Mutations in a minibinder against a DUF1934 family protein

Target, a DUF1934 family protein from Lactobacillales: MQLSEKEIEIVAHEAVATSFVIERFDVPEQLSSLMFRLDVSDHPIDIALIYDSQYNLRAELTGISSKKRFIISEDEMIASNGTKVGTIPAGEWLMALQIAGKPQDKHWACRYTIEGFRSDDII

Starting binder: DDDPDREVLSVPATVEDDDGETYDAAVLFFLKRIAPNEYYLLQATLYIPDQGKLITAEPDPDNPFARFEGYKIKLTGEYTLRVTDDGRFEILR

Predicted complex (target, then binder):
Amino acid sequence: MQLSEKEIEIVAHEAVATSFVIERFDVPEQLSSLMFRLDVSDHPIDIALIYDSQYNLRAELTGISSKKRFIISEDEMIASNGTKVGTIPAGEWLMALQIAGKPQDKHWACRYTIEGFRSDDII
Amino acid sequence: DDDPDREVLSVPATVEDDDGETYDAAVLFFLKRIAPNEYYLLQATLYIPDQGKLITAEPDPDNPFARFEGYKIKLTGEYTLRVTDDGRFEILR
Repeated sequence: MQLSEKEIEIVAHEAVATSFVIERFDVPEQLSSLMFRLDVSDHPIDIALIYDSQYNLRAELTGISSKKRFIISEDEMIASNGTKVGTIPAGEWLMALQIAGKPQDKHWACRYTIEGFRSDDII
Repeated sequence: DDDPDREVLSVPATVEDDDGETYDAAVLFFLKRIAPNEYYLLQATLYIPDQGKLITAEPDPDNPFARFEGYKIKLTGEYTLRVTDDGRFEILR
């Protein structure tokens, strides 16, 4: 099931801070996996962090320069590198993006989708 | 169920190591509001791009920043960090 689909655009003067861009999404009950698709243009994401609804770090990914697909899962056979295997708690999750680049960079854009899967779904 | 008083604050920062060297950093504060201008710090994440370092710490009531691996956080902009007399952490704007 699709949980989120968004396009983020940041103008360089707002992206000059070393702060994170925060994206929130809701996760329903009874999911076993989340699949993330990021499509980054102009400047790479230096680091992406995913926190679950209990504020546990579930993903740490560096150097995303274009298209990236990864899975957070309770199943270690399905979970992608850079993620923490564990249950998928319902509630509001958080994705924090730190953008690589210098203050004079003009533009950053990222389109992303987040899909949820139950344990009996085919991924 | 989500706690309605929980919030996450993303701020730019400068950090100082034990040698007095400073670095730009990005900080996430995971907070619980206990009064209109007072927050309890649940955890913090510090990212230092120039060093490729990610540090996550929970506050120690006796030393709220002891777990930042030797970095002292200096917030930039209008934010001020304060440790209350009972060891709680506050962010003032």

All structures and effects reported here were computed by structure prediction, not measured, and real binding may differ.

(1) E69P replaced binder Glu69, a loop residue with no consistent target contact. The design ranked far worse than the starting binder, which was kept. No reliable binding pose was obtained. The contacts did not explain this, although proline may have imposed an unsuitable backbone shape on the loop.

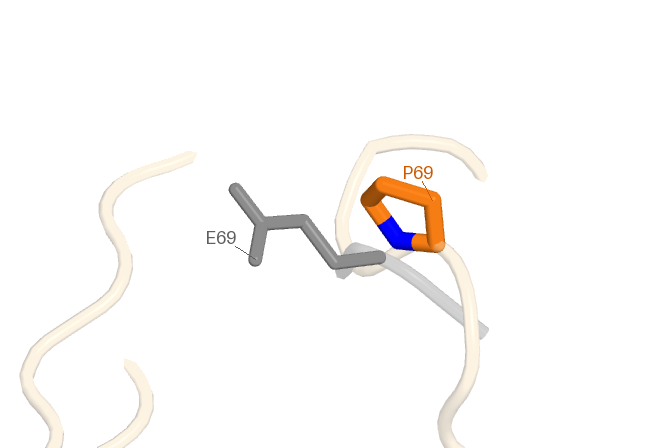
Close-up of E69P, with the old side chain gray and the new one orange; target residues, blue in the close-ups, are too distant to appear here. Only one of the repeated predictions is pictured each time, with dashes for its possible hydrogen bonds; a bond that most other predictions lack is treated as absent in the text.

(2) Y79P changed another binder loop residue, Tyr79, which likewise had no lasting contact with the target. The predicted effect was positive, and this became the best design so far. Pro79 made no steady contact either, while binder Ser10 and Ala26 stopped packing against target Ile22 and Ser19, respectively. The contacts did not account for the gain; proline may have stiffened this loop favorably.

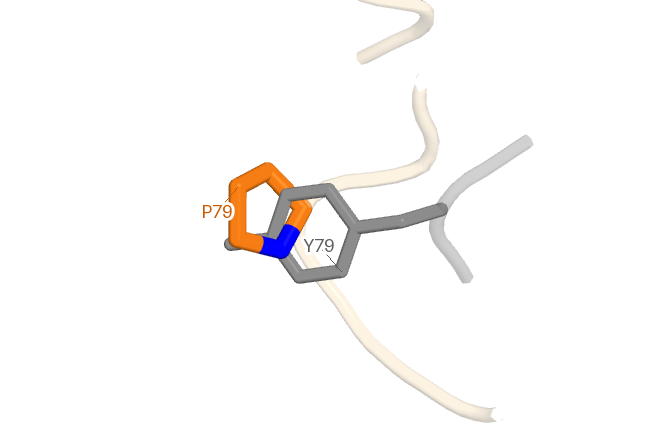
Close-up of Y79P, with no target residue near enough to be drawn.

(3) L42I/L54E altered binder Leu42 in strand 3, which rested against target Tyr55, and Leu54 in strand 4, which lay against target Leu49 and Glu60. Predicted affinity was much lower, and both mutations were dropped. The binder could not be placed with confidence. A carboxylate beside Glu60 and the nonpolar Leu49 was a plausible cause, but the branching of Ile42 may also have mattered.

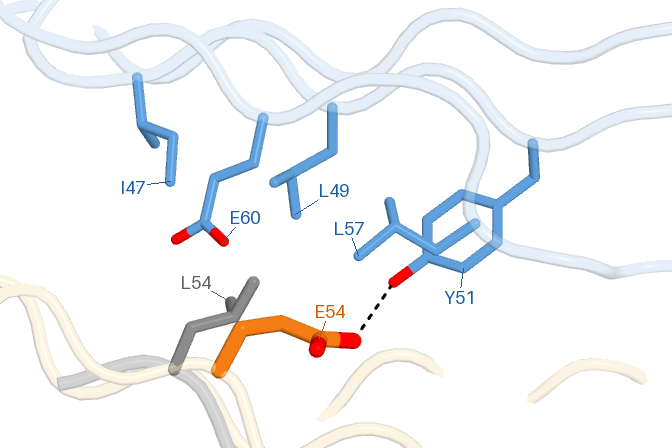
Close-up of L54E with target Ile47, Leu49, Tyr51, Leu57 and Glu60.

(4) A26G removed the methyl group of binder Ala26 in strand 2, which contacted target Phe20. The design ranked about level with the best design so far and was not adopted. Gly26 only grazed target Thr18, Phe20 and Gln98. Binder Tyr47 lost its packing against target Phe20 and its hydrogen bond to target Asp46, while binder Pro49 gained contact with target Thr18. That new contact may have offset the losses.

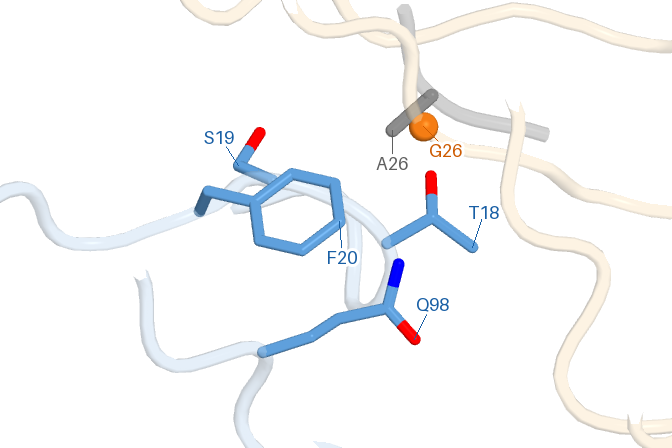
Close-up of A26G with target Thr18, Ser19, Phe20 and Gln98.

(5) D2G/L28F changed binder Asp2, a loop residue without steady target contact, and Leu28 in strand 2, which packed against target Phe20 and Tyr51. The pair was predicted to diminish binding sharply and was discarded. Gly2 brushed target Glu92, and Phe28 met target Phe20, Leu49 and Ala96 but not Tyr51. Binder Val8 left target Tyr55, and the hydrogen bonds from binder Ser10 to the target Phe20 backbone and from binder Tyr47 to target Asp46 disappeared. The bulkier ring may have displaced the sheet, though neither mutation was tested alone.

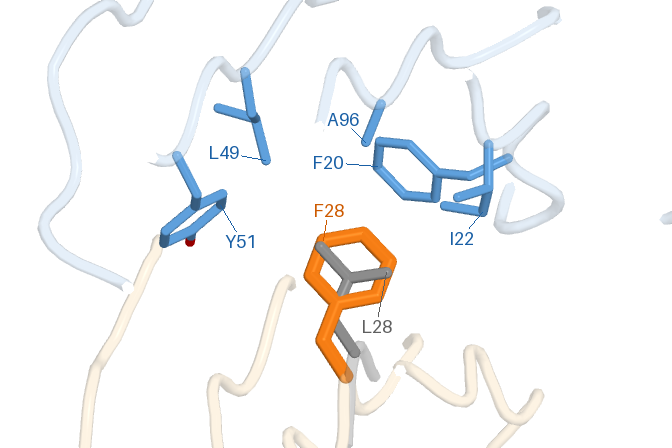
Close-up of L28F with target Phe20, Ile22, Leu49, Tyr51 and Ala96.

(6) L28E/Y47I again replaced binder Leu28, the neighbor of target Phe20 and Tyr51, together with Tyr47 in strand 3. That tyrosine packed against target Phe20, Asp46, Ile47 and Gln98 and hydrogen-bonded to Asp46. The design was predicted to bind far worse and was set aside. No dependable pose emerged. Burying a charge against aromatic rings and removing the tyrosine's ring and hydroxyl could each have been responsible.

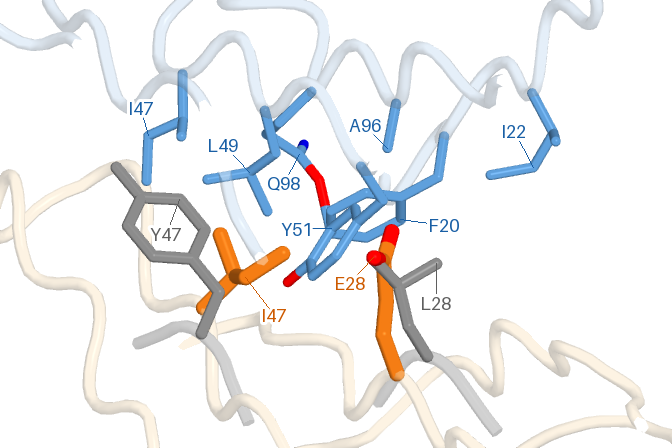
Close-up of L28E/Y47I with target Phe20, Ile22, Ile47, Leu49, Tyr51, Ala96 and Gln98.

(7) P12A replaced binder Pro12 in strand 1, which only lightly touched target Thr18 and Ser19. The predicted effect was negligible, so proline was retained. Ala12 made the same faint contacts, suggesting that the proline ring contributed little at this edge of the interface.

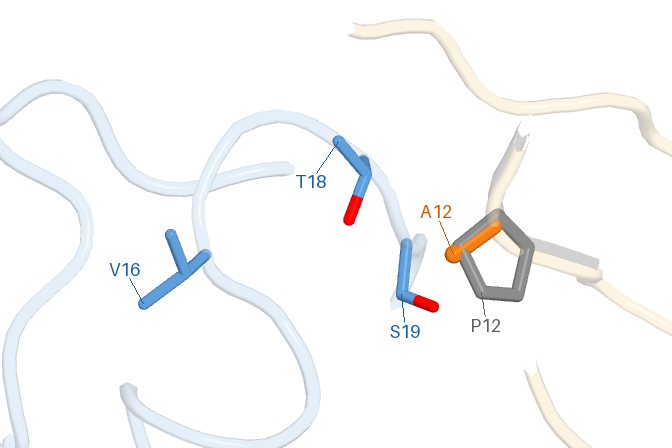
Close-up of P12A with target Val16, Thr18 and Ser19.

(8) P12T/L54H changed binder Pro12, at the fringe near target Thr18 and Ser19, and Leu54, which sat against target Leu49 and Glu60. The design ranked far below the best design so far and was not kept. Thr12 packed against target Ser19. His54 contacted and hydrogen-bonded to target Glu60 but no longer packed against Leu49. The new polar bond may have been a poor exchange for nonpolar packing, although a cost from Thr12 could not be excluded.

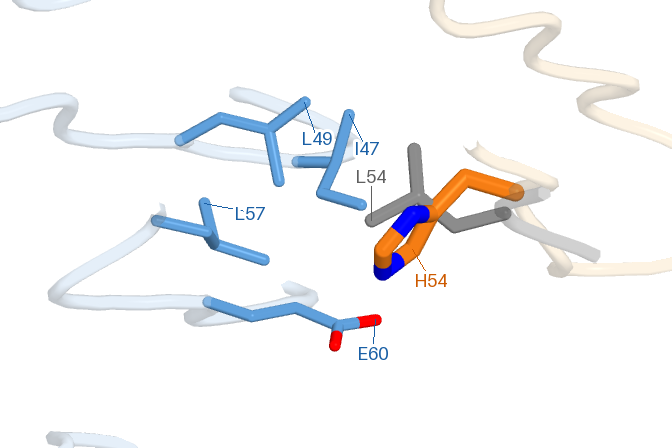
Close-up of L54H with target Ile47, Leu49, Leu57 and Glu60.

(9) D2Q/Q43E altered binder Asp2, which had no regular target partner, and Gln43 in strand 3, which hydrogen-bonded to the backbone of target Tyr55. The predicted effect was strongly negative, and neither mutation was retained. Gln2 packed against and hydrogen-bonded to target Glu92, whereas Glu43 merely skimmed target Tyr51 and Tyr55. Binder Leu28 also lost target Tyr51, and binder Tyr47 lost its bond to target Asp46. Unlike glutamine, a glutamate side chain normally cannot donate a hydrogen bond to a backbone carbonyl, a likely but unisolated cause.

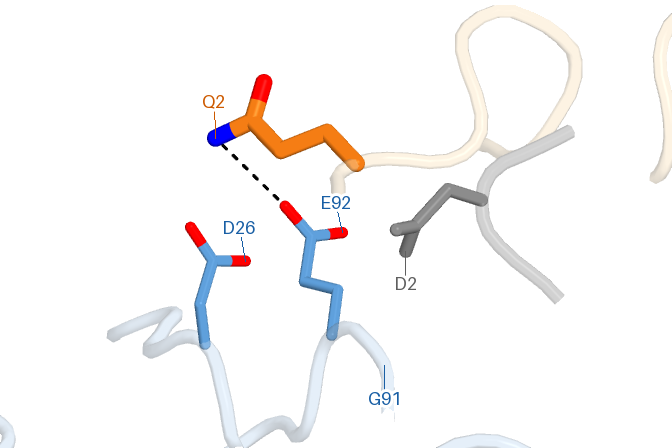
Close-up of D2Q with target Asp26, Gly91 and Glu92.

(10) Q43P replaced binder Gln43, the hydrogen-bonding partner of the target Tyr55 backbone, with no accompanying mutation. Predicted affinity fell steeply, and glutamine stayed. The pose was too uncertain to assign contacts. Like glutamate, proline lacks the side-chain amide, and it probably also distorted strand 3.

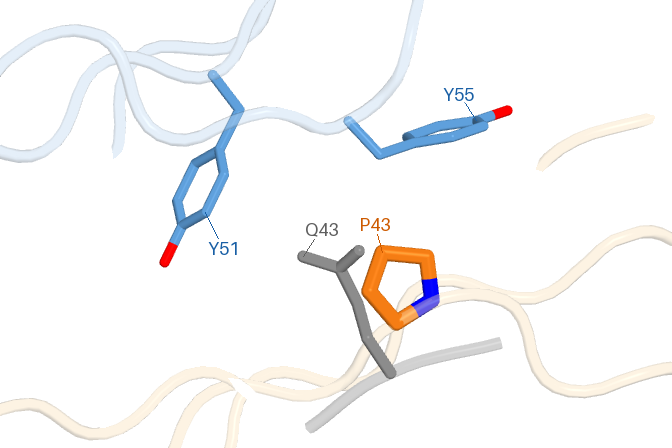
Close-up of Q43P with target Tyr51 and Tyr55.

(11) Y47D substituted binder Tyr47, which lay against target Phe20, Asp46, Ile47 and Gln98 and hydrogen-bonded to Asp46. This design ranked much worse and was dropped. Its position on the target was unresolved. The short aspartate presumably could not replace the ring's packing, and it would have brought a negative charge near target Asp46.

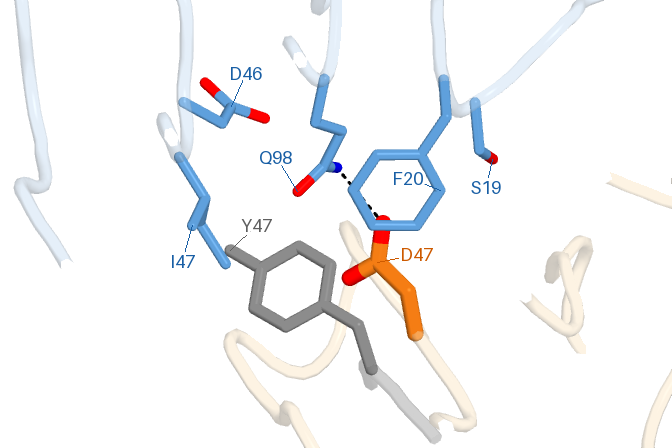
Close-up of Y47D with target Ser19, Phe20, Asp46, Ile47 and Gln98.

(12) D1G/S10A changed binder Asp1, a terminal residue without stable target contact, and Ser10 in strand 1, which packed against target Phe20 and hydrogen-bonded to its backbone. The mutations were predicted to diminish binding greatly and were not carried forward. Gly1 found no steady partner, and Ala10 kept the packing without the hydrogen bond. Binder Val8 and Leu28 lost target Tyr55 and Tyr51, respectively, and the bond from binder Tyr47 to target Asp46 broke. Removing the serine hydroxyl may have loosened the interface, but this pair could not establish that.

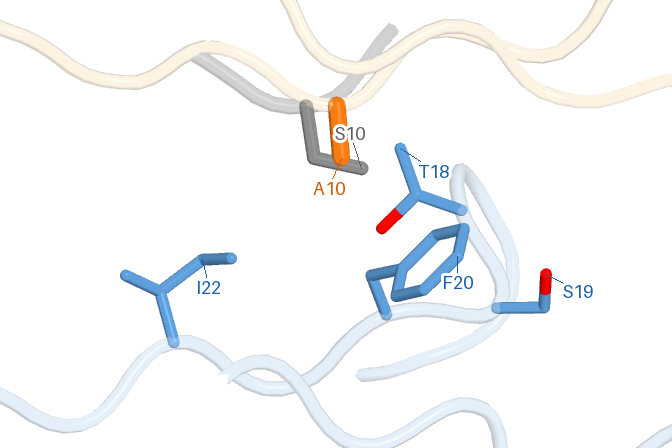
Close-up of S10A with target Thr18, Ser19, Phe20 and Ile22.

(13) Y47F removed only the hydroxyl of binder Tyr47, the residue that bonded to target Asp46 and also packed against target Phe20, Ile47 and Gln98. The design was predicted to bind much worse, so tyrosine was kept. Phe47 preserved the other packing but lost all contact with Asp46. The hydroxyl therefore appeared important, with the caveat that design 4 had lost the same hydrogen bond without an evident penalty.

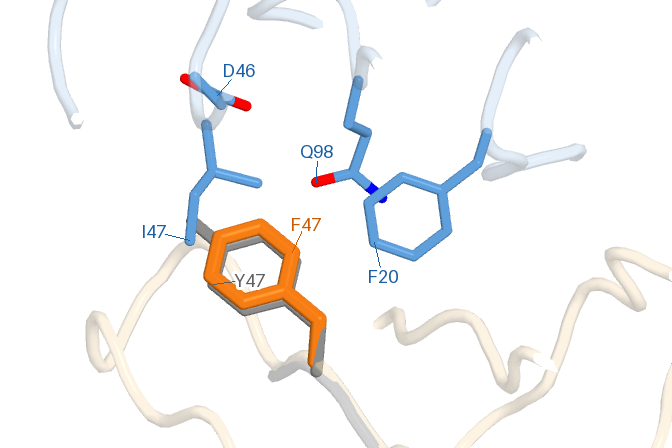
Close-up of Y47F with target Phe20, Asp46, Ile47 and Gln98.

(14) D1S/F65A replaced binder Asp1 and Phe65, loop residues that made no sustained contact with the target. The pair was predicted to boost binding and, added to Y79P, gave the new best design so far. Neither Ser1 nor Ala65 made steady contact, so the contacts offered no explanation. Less negative charge near target Glu92 or an altered binder loop might have helped, but the contributions were not separated.

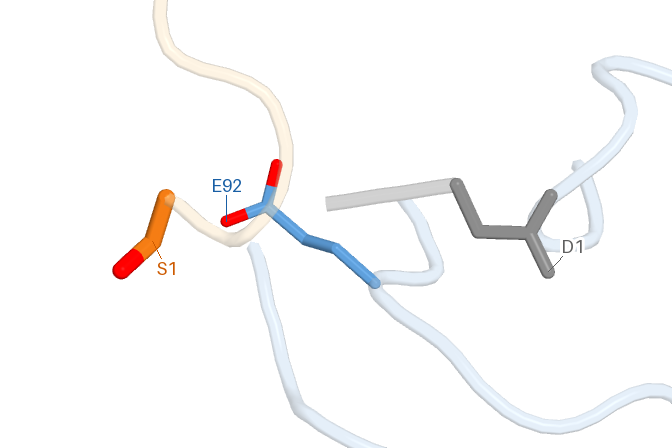
Close-up of D1S with target Glu92.

(15) L28M/F30L changed neighboring side chains on binder strand 2: Leu28, against target Phe20 and Tyr51, and Phe30, against target Tyr51 and Tyr55. Predicted affinity was far lower than for design 14, which remained the best design so far. No trustworthy pose was found. Both replacements were nonpolar, suggesting that this aromatic patch required a particular side-chain shape at one or both positions.

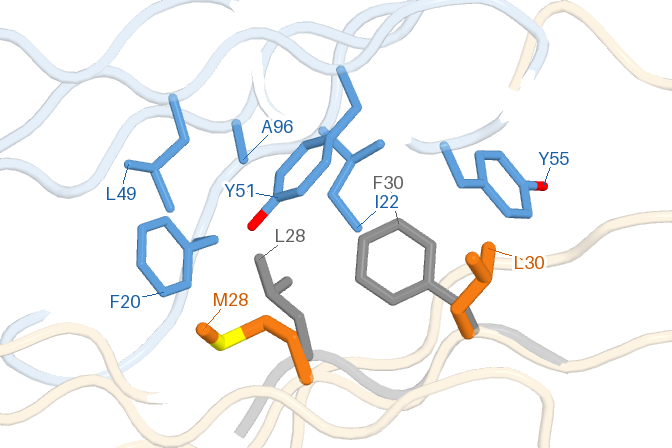
Close-up of L28M/F30L with target Phe20, Ile22, Leu49, Tyr51, Tyr55 and Ala96.

(16) S10A was made alone, at the binder serine that contacted target Phe20 and hydrogen-bonded to its backbone. The predicted effect was large and negative, and serine was retained. Ala10 again packed against Phe20 without the bond, while binder Val8 and Asp24 lost target Tyr55 and Thr18, respectively. The hydroxyl probably anchored strand 1, and its removal could have sufficed to explain design 12.

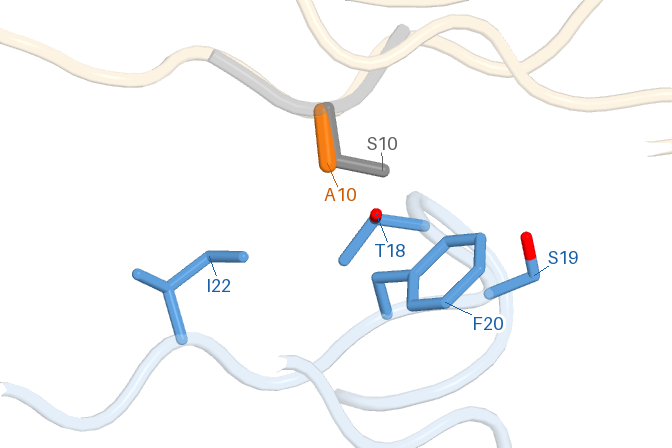
Close-up of S10A with target Thr18, Ser19, Phe20 and Ile22.

(17) L9V/E58R altered binder Leu9 in strand 1, which glanced off target Ile22, and Glu58, a loop residue with no persistent target contact. The ranking was essentially unchanged, and the mutations were not adopted. Val9 touched Ile22 just as lightly, and Arg58 made no steady contact, consistent with both positions lying outside the core of the interface.

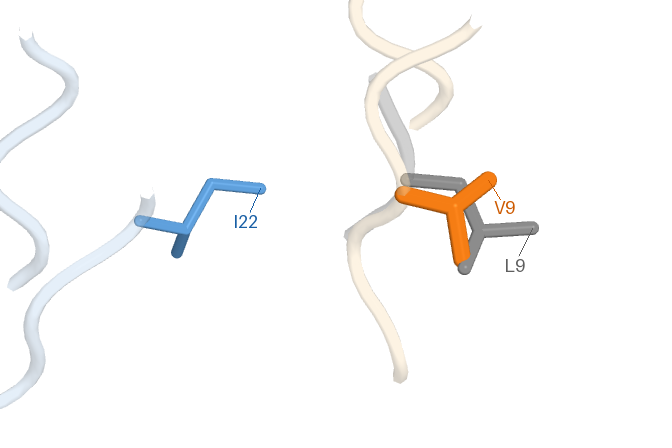
Close-up of L9V with target Ile22.

The best design overall was design 14, which carried D1S/F65A/Y79P, ranked better than the starting binder and had a confidently predicted interface.

Final binder: SDDPDREVLSVPATVEDDDGETYDAAVLFFLKRIAPNEYYLLQATLYIPDQGKLITAEPDPDNPAARFEGYKIKLTGEPTLRVTDDGRFEILR

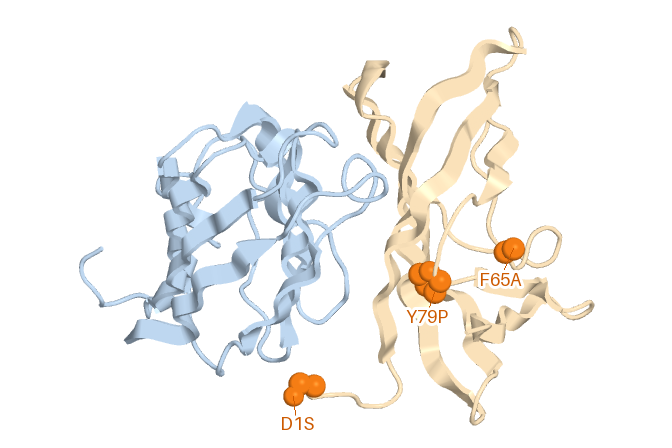
The final complex, with the target pale blue, the binder pale orange and the side chains changed by D1S/F65A/Y79P as orange spheres.

For this target, the predictions favored a binder sheet that covered target Phe20, Tyr51 and Tyr55 with well-fitted nonpolar side chains, supported by neutral hydrogen-bonding groups. Single mutations gave the clearest evidence, favoring serine at binder position 10 for the target Phe20 backbone, glutamine at 43 for the target Tyr55 backbone, and tyrosine at 47 for target Asp46 and its surroundings. Paired mutations suggested keeping binder Leu28, Phe30 and Leu42 on the aromatic patch and Leu54 against target Leu49. Binder Arg6 and Val8, beside target Tyr55, and Thr45, bonded to target Tyr51, also contributed contacts but were never varied.

The predictions disfavored removing the hydroxyl at binder position 10 or 47 and placing proline at 43 or 69. Every design with a new acidic residue in the interface also ranked far worse, and new hydrogen bonds to target Glu60 or Glu92 did not rescue designs that lost existing contacts. Binder positions 9, 12, 26 and 58 tolerated certain substitutions. The only predicted gains came from loop positions without steady target contact, with the central interface residues left intact.